Engineer: The target is the molybdopterin synthase sulfur carrier subunit from Pseudomonadota: MIRILYFASLRERLGSDGETVSDAPGSVAALRAALAARGGDWQQAFAGDQRVLVAVNQEMADDASLLKDGDEVGFFPPVTGG

The starting antibody Fv, numbered sequentially along each chain, is: VH: EVQLVESGPGLVQPSQSLSITCTVSGFSMNWVLFHWVRQSPGKGLEWLGVIWFNGSTEYNAAFISRLSITKDNSKSQVFFKMNSLQPNDTAVYYCDREDMAKDGERYWGQGTLVTVSA VL: DVLMTQSPLSLPVSLGDQASISCRSSQTVQDEDGFNYLEWYLQKPGQSPKLLIYKGSDRAYGVPDRFSGSGSGTDFTLKISRVEAEDLGVYYCFQILELPLTFGGGTKLEIK

Co-folded model of the target and the binder:
Amino acid sequence: MIRILYFASLRERLGSDGETVSDAPGSVAALRAALAARGGDWQQAFAGDQRVLVAVNQEMADDASLLKDGDEVGFFPPVTGG
Amino acid sequence: EVQLVESGPGLVQPSQSLSITCTVSGFSMNWVLFHWVRQSPGKGLEWLGVIWFNGSTEYNAAFISRLSITKDNSKSQVFFKMNSLQPNDTAVYYCDREDMAKDGERYWGQGTLVTVSA
Amino acid sequence: DVLMTQSPLSLPVSLGDQASISCRSSQTVQDEDGFNYLEWYLQKPGQSPKLLIYKGSDRAYGVPDRFSGSGSGTDFTLKISRVEAEDLGVYYCFQILELPLTFGGGTKLEIK
């Protein structure tokens, strides 16, 4: 299981502050693709050309970053809180 | 409950450095940002900089040459250092905490007055 | 830097009056998705600023519904429907879209 957190305006766009995914994708790229496959606002956020930043366990990450059970993944727009 | 307490020197001589410690209690240090802001009669409220949850910093360009923000998550402390103080740096200095997970949750410390003697 | 201009600088009112405070930014504080990166704070005498409104219009936790924020882009308004004694102090707008983050000059709400 991994825990996802949606931050800042992304939280508003998706109507969700987070979720738990039981089938842990192998990578951030796989997770983005799974989220984008939902369509609608998820597709616009995660499959679009706009950058949604990612951090894994509070460290900045990229699409190649591997995910394992127990990871906490934060997604946020380039402009956050301050 | 959530508390932020700034601890600073009170009085600073011209050209000296200022160090302020913000001690935080009542919440996790995870997924939070800490901002530093000062308030003076001549310049009002001025945003100075921020430290992100991962320790990365962003500074107001007007202060970047003399400002350093660091933290120690294990002590729940955020550190502010500013070099080369002059009398116009006299102000109340605040730390404030922004929770990335909760919109509308922004908590300021009580502030600490720093006076730079003329 | 984004300049935040508040008006009026001083707003004398009687208790129970409606009050309206304006904040104008030198460039948009709204992103491409329509979200307004604009906050309102109240600083009561002897206290630190307290968040009232975020995203231009959303009330922070515990803020009474007599406070309302409106506007978008470059023009924002804070309204107080019925001023109470505990509402006195200085109101600041604050933009959080562009670095450096910048405050307005303040509007002092006071009893006449």

Analyst: All structures and effects of sequence changes here are inferred from a model's predictions, not measured.

Engineer: What happens with heavy asparagine 54 to serine, together with heavy aspartate 99 to serine?

Analyst: The pair is predicted to stabilize the complex and becomes the baseline. Heavy Ser54, like the asparagine, only grazes target Gln58, Glu59 and Met60, and heavy position 99 has no lasting contact either way. Elsewhere, heavy Phe53 now meets target Met60 and light Tyr37 meets target Val79. The benefit may be indirect, and this variant cannot assign it to either replacement.

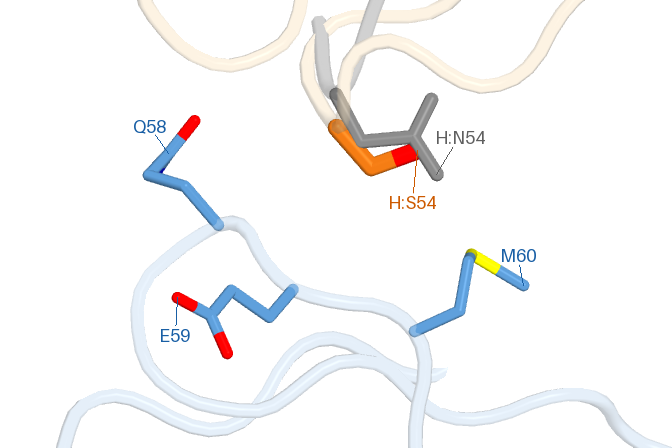
Heavy asparagine 54 to serine, with the old side chain gray, the new one orange, and target Gln58, Glu59 and Met60 blue. In every panel, a dashed line is a polar contact in that particular model; the text follows the consensus of the predictions, so the two can differ.

Engineer: And heavy phenylalanine 53 to tryptophan?

Analyst: That variant is far less likely to bind, by the model. The phenylalanine rests against target Ala55, Gln58, Met60 and Phe76, a largely nonpolar patch. With tryptophan, the antibody cannot be placed reliably, so there are no new contacts to interpret. The larger ring may fit poorly.

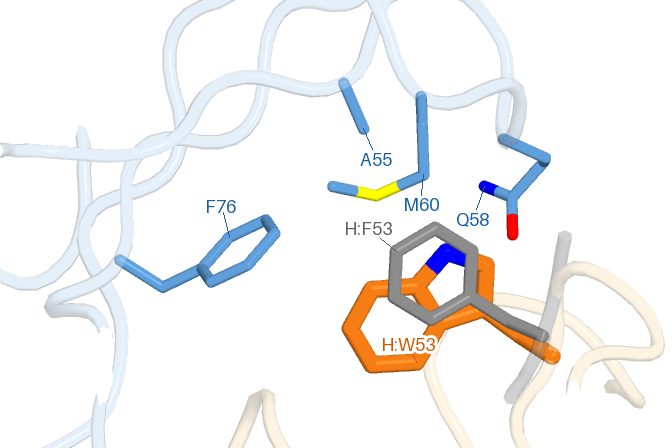
Heavy phenylalanine 53 to tryptophan, beside target Ala55, Gln58, Met60 and Phe76.

Engineer: What about heavy phenylalanine 53 to proline?

Analyst: It is expected to be a weaker binder, so phenylalanine stays. Proline just brushes target Gln58 and leaves the rest of the patch. New contacts elsewhere, including a hydrogen bond from heavy Asn30 to target Gln58, apparently do not make up for the aromatic ring.

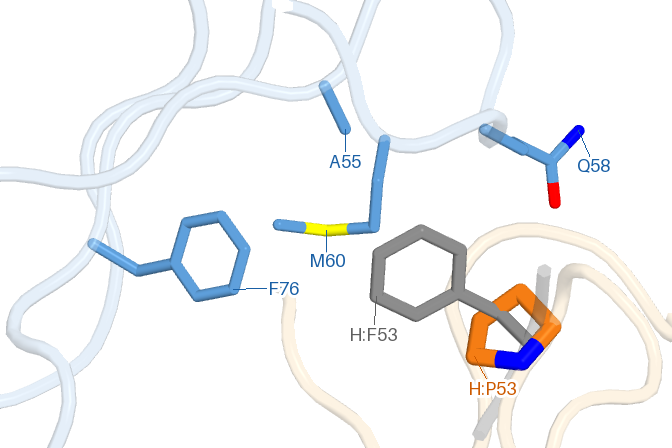
Heavy phenylalanine 53 to proline, beside target Ala55, Gln58, Met60 and Phe76.

Engineer: How does heavy serine 56 to phenylalanine fare, in the same CDR-H2 loop?

Analyst: Predicted binding is about the same, and the baseline stands. The serine skims target Met60, while the phenylalanine finds no steady partner. Heavy Phe53 also loses target Met60, which suggests that this contact alone is not decisive.

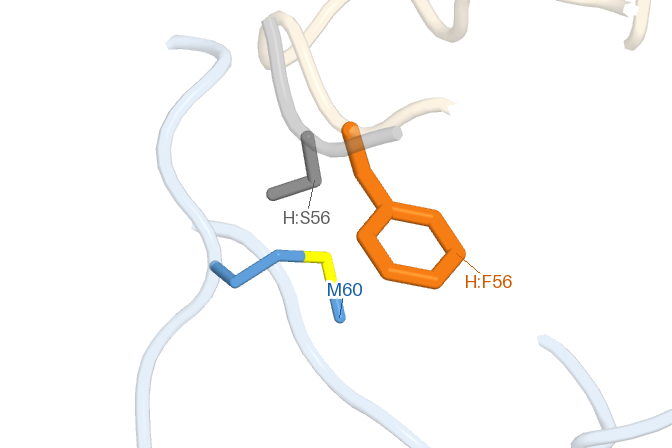
Heavy serine 56 to phenylalanine, near target Met60.

Engineer: What does heavy alanine 101 to glutamate do in CDR-H3?

Analyst: By the model, this variant is more likely to bind, and it becomes the baseline. The alanine's contact is a backbone hydrogen bond to target Arg11, whereas the glutamate lies against target Phe7. Its longer side chain may offer the ring a surface that alanine cannot. No salt bridge appears.

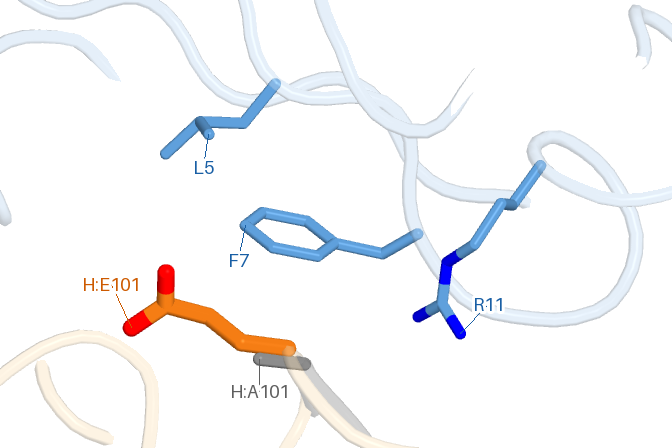
Heavy alanine 101 to glutamate, with target Leu5, Phe7 and Arg11.

Engineer: And light leucine 99 to asparagine, in CDR-L3?

Analyst: The predicted stability of the complex hardly moves, so leucine is retained. It sits against Gly81 in the target's tail, while asparagine lightly meets target Thr80. That particular leucine contact seems to matter little.

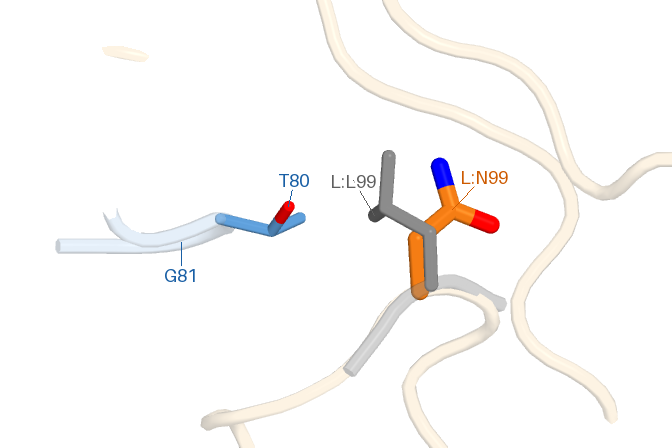
Light leucine 99 to asparagine, near target Thr80 and Gly81.

Engineer: What comes of heavy glutamate 98 to aspartate with heavy aspartate 103 to lysine?

Analyst: This is expected to be a stronger binder, and both replacements enter the baseline. Heavy Asp103 forms a salt bridge with target Arg11 but sits near the like charge of target Glu12. Lysine instead donates a hydrogen bond to the backbone of target Gly81. Heavy Asp98 grazes target Thr80 and Gly81, where the glutamate has no steady contact, and heavy Trp52 and Glu58 gain packing and a hydrogen bond, respectively, with target Thr80. Less repulsion and a better hold on the tail may explain the joint gain.

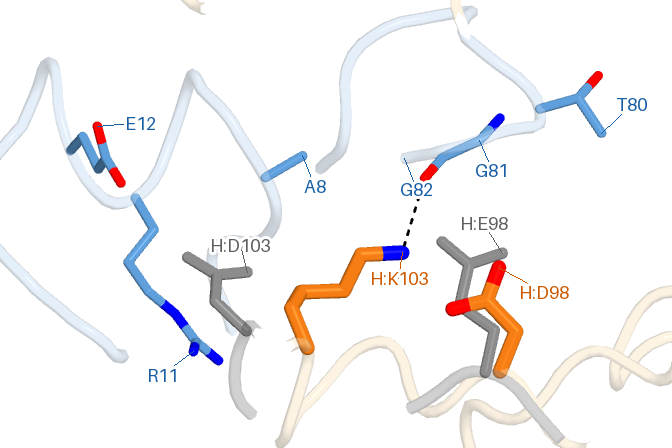
Heavy aspartate 103 to lysine and glutamate 98 to aspartate, with target Arg11, Glu12, Thr80 and Gly81.

Engineer: How about heavy serine 54 to glutamine plus heavy aspartate 98 to tyrosine?

Analyst: They are predicted to destabilize the complex greatly. Both reach beyond the light contacts of the old residues: glutamine presses against target Glu59, and tyrosine meets target Gly82 and hydrogen bonds to its backbone. However, heavy Lys103 loses its bond to target Gly81, and light Leu97 leaves target Val79. Added bulk may displace the tail, though neither replacement can be blamed alone.

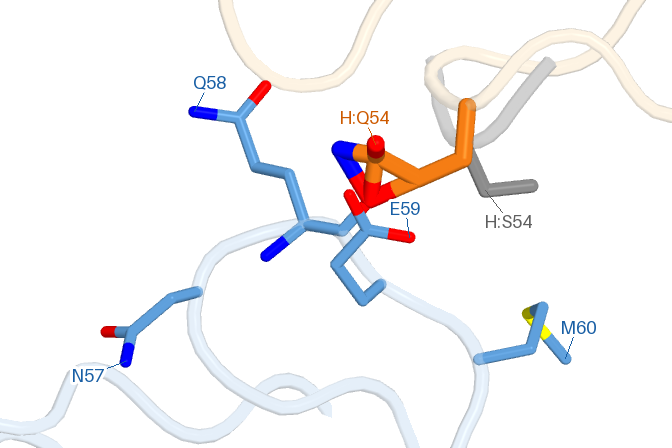
Heavy serine 54 to glutamine, with target Asn57, Gln58, Glu59 and Met60.

Engineer: What about heavy phenylalanine 53 to tyrosine with light aspartate 31 to isoleucine?

Analyst: The model makes binding much less likely. Tyrosine keeps target Ala55 and Gln58 but loses Met60 and Phe76, perhaps because its hydroxyl suits that nonpolar surface poorly. Light Ile31 gives up the aspartate's faint contact with target Ser9, and the salt bridge from light Asp33 to target Arg13 disappears, as do hydrogen bonds to the tail. Either replacement could be responsible, and neither is kept.

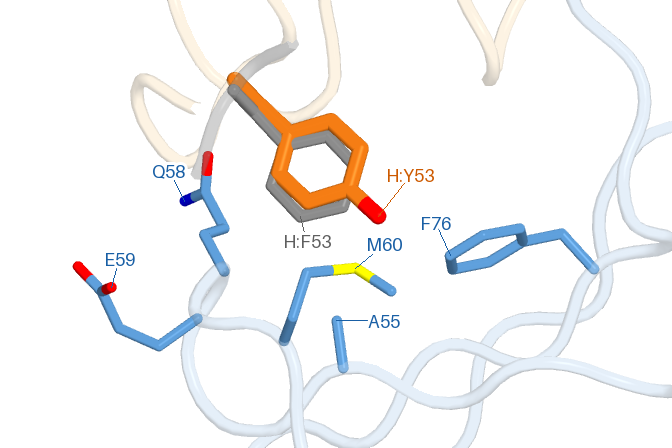
Heavy phenylalanine 53 to tyrosine, with target Ala55, Gln58, Met60 and Phe76.

Engineer: And heavy phenylalanine 53 to tryptophan, paired with light leucine 99 to isoleucine?

Analyst: A much weaker binder is expected. Tryptophan hydrogen bonds to the backbone of target Gln58 but lacks phenylalanine's contact with target Met60. Light Ile99 loses the leucine's current partner, target Thr80, and heavy Glu58 loses its hydrogen bond there. Tryptophan's result on its own suggests it could account for the drop, leaving the isoleucine's effect unknown.

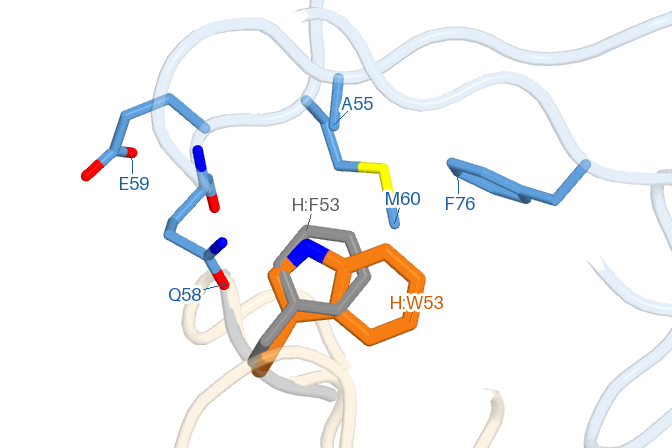
Heavy phenylalanine 53 to tryptophan, among target Ala55, Gln58, Glu59, Met60 and Phe76.

Engineer: What does heavy serine 54 to asparagine, the starting residue, do alone?

Analyst: It is predicted to destabilize the complex, which supports serine independently of heavy Ser99. Both residues only skim target Gln58, Glu59 and Met60. Heavy Phe53 loses target Met60, but that also happens in a neutral variant, so the contacts do not fully explain the result.

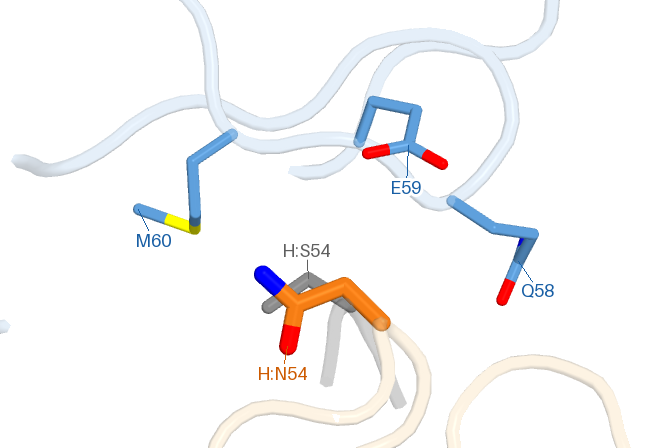
Heavy serine 54 to asparagine, near target Gln58, Glu59 and Met60.

Engineer: And heavy lysine 103 to aspartate, also the starting residue?

Analyst: That is less likely to bind, by the model, so lysine stays on its own merit. Aspartate recovers the salt bridge to target Arg11, along with its closeness to target Glu12. The hydrogen bond to target Gly81 goes, as does the one from heavy Glu58 to target Thr80. The salt bridge seems not to repay those costs.

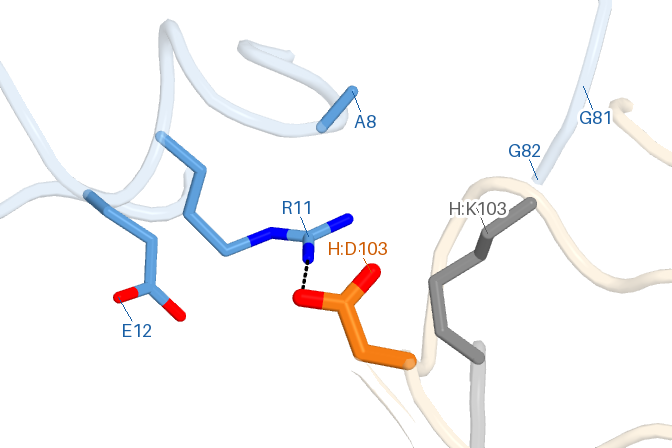
Heavy lysine 103 to aspartate, with target Arg11, Glu12 and Gly81.

Engineer: What happens with heavy aspartate 98 to threonine and light aspartate 33 to lysine?

Analyst: Together they are expected to give a far weaker binder. Light Lys33 still lies against target Arg13, but like charges now face each other in place of a salt bridge. Heavy Thr98 remains only faintly in touch with the tail, while heavy Lys103 swaps target Gly81 for Arg11 and Glu12. The charge reversal is a plausible cause, though it is not isolated.

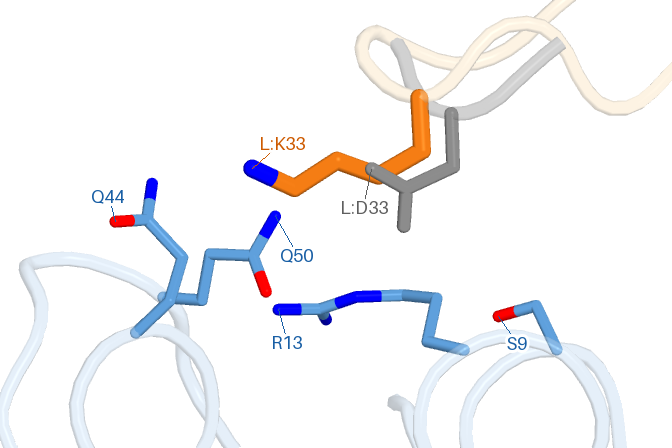
Light aspartate 33 to lysine, with target Ser9, Arg13, Gln44 and Gln50.

Engineer: How does heavy serine 54 to arginine fare?

Analyst: The prediction is a strongly destabilized complex. Where serine makes only glancing contact, arginine leans on target Gln58 and Glu59 and hydrogen bonds to the backbone of target Asn57. Yet the baseline's hydrogen bonds from heavy Glu58 to target Thr80 and from the heavy Glu101 backbone to target Arg11 vanish. Accommodating a long side chain here may disturb the wider interface.

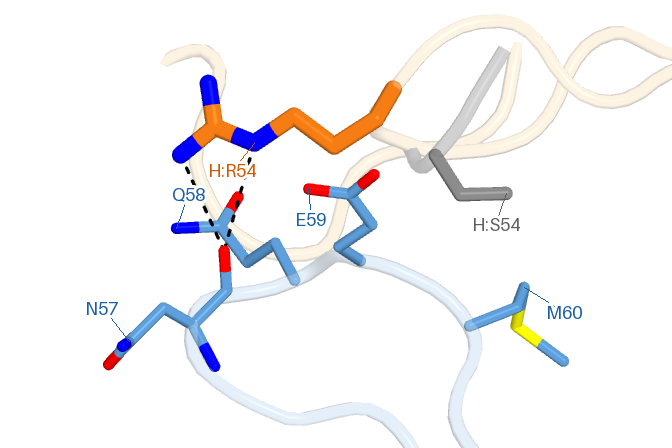
Heavy serine 54 to arginine, with target Asn57, Gln58, Glu59 and Met60.

Engineer: What about heavy tryptophan 31 to histidine, in CDR-H1?

Analyst: By the model, it is far less likely to bind. Tryptophan spans target Leu5, Phe7, Ala55, Gln58, Glu72 and Gly74, mostly strand residues, and hydrogen bonds to Glu72 and, through its backbone, Gln58. The histidine variant has no dependable placement. Its smaller, more polar ring probably cannot cover that surface.

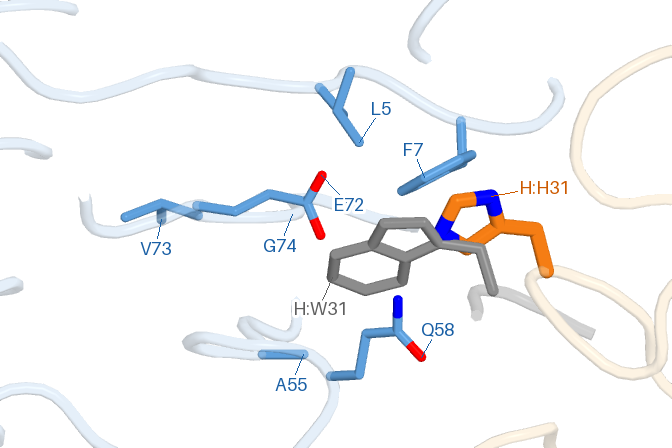
Heavy tryptophan 31 to histidine, with target Leu5, Phe7, Ala55, Gln58, Glu72 and Gly74.

Engineer: And light phenylalanine 35 to leucine, in CDR-L1?

Analyst: It is expected to bind about as well, and the baseline keeps phenylalanine. The ring covers target Ala8, Ser9 and Glu12, while leucine reaches only Ser9. The extra coverage appears dispensable.

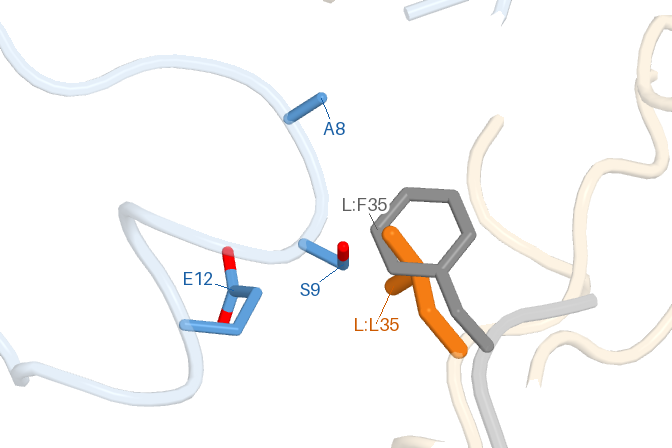
Light phenylalanine 35 to leucine, beside target Ala8, Ser9 and Glu12.

Engineer: What follows from heavy serine 54 to threonine with heavy lysine 103 to histidine?

Analyst: The pair is predicted to destabilize the complex. Threonine sits more closely than serine against target Glu59 and Met60, and histidine trades the bond to target Gly81 for contact with target Ala8. Target Thr80 loses its packing with heavy Trp52 and its hydrogen bond with heavy Glu58. A looser tail may be the cost, but each replacement's share is unclear.

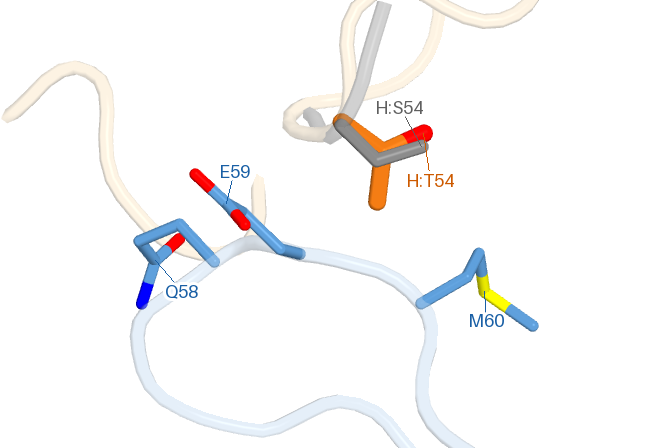
Heavy serine 54 to threonine, near target Gln58, Glu59 and Met60.

Engineer: How about heavy glutamate 58 to proline?

Analyst: A weaker binder is expected, so glutamate stays. Both residues rest against target Thr80, but proline cannot supply glutamate's hydrogen bond. Heavy Phe53 also parts from target Met60, and light Leu97 from target Val79. The missing bond and proline's constrained backbone could both contribute.

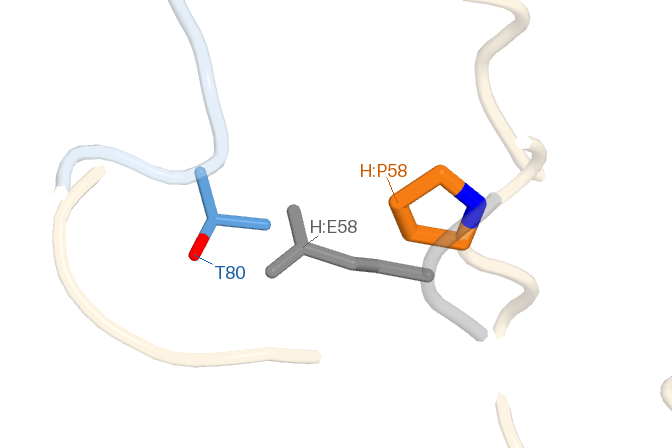
Heavy glutamate 58 to proline, beside target Thr80.

Engineer: Which design is best overall?

Analyst: The baseline carrying heavy Ser54, Asp98, Ser99, Glu101 and Lys103, with the light chain unchanged. By the model, it is far more likely to bind than the start, and its interface is confidently predicted.

Its sequence is: VH: EVQLVESGPGLVQPSQSLSITCTVSGFSMNWVLFHWVRQSPGKGLEWLGVIWFSGSTEYNAAFISRLSITKDNSKSQVFFKMNSLQPNDTAVYYCDRDSMEKKGERYWGQGTLVTVSA VL: DVLMTQSPLSLPVSLGDQASISCRSSQTVQDEDGFNYLEWYLQKPGQSPKLLIYKGSDRAYGVPDRFSGSGSGTDFTLKISRVEAEDLGVYYCFQILELPLTFGGGTKLEIK

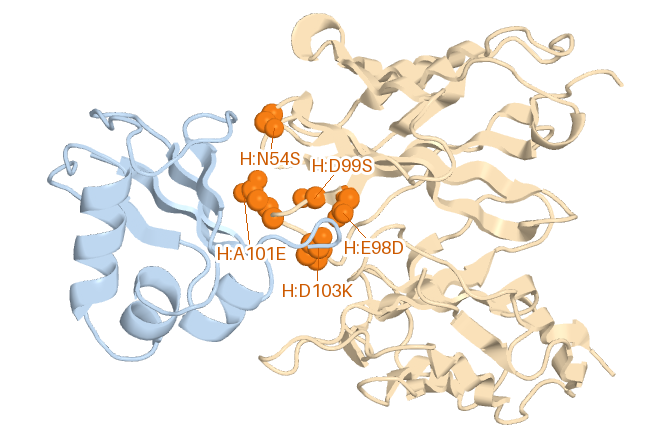
The whole final complex, with the target pale blue, the binder pale orange and side chains that differ from the start as orange spheres.

Engineer: So what does this target want from a binder?

Analyst: The predictions favor specific aromatics on the target's nonpolar strand surface: tryptophan at heavy 31 and phenylalanine at heavy 53, with a small serine next door at heavy 54. They also favor heavy Glu101 against target Phe7, and hydrogen bonding partners for the tail, namely heavy Glu58 for target Thr80 and heavy Lys103 for target Gly81. Along the target's helix, light Asp33 and Lys55 complement target Arg13 and Glu12, although no variant isolates either pairing. Heavy 56, light 35 and light 99 each tolerate the replacement made there alone.

The predictions disfavor shrinking heavy Trp31, enlarging or removing the aromatic ring at heavy 53, adding bulk at heavy 54, placing proline at heavy 58 and, probably, putting like charges beside target Glu12 or Arg13. They also suggest that new local contacts seldom help when they cost the hold on the target's tail.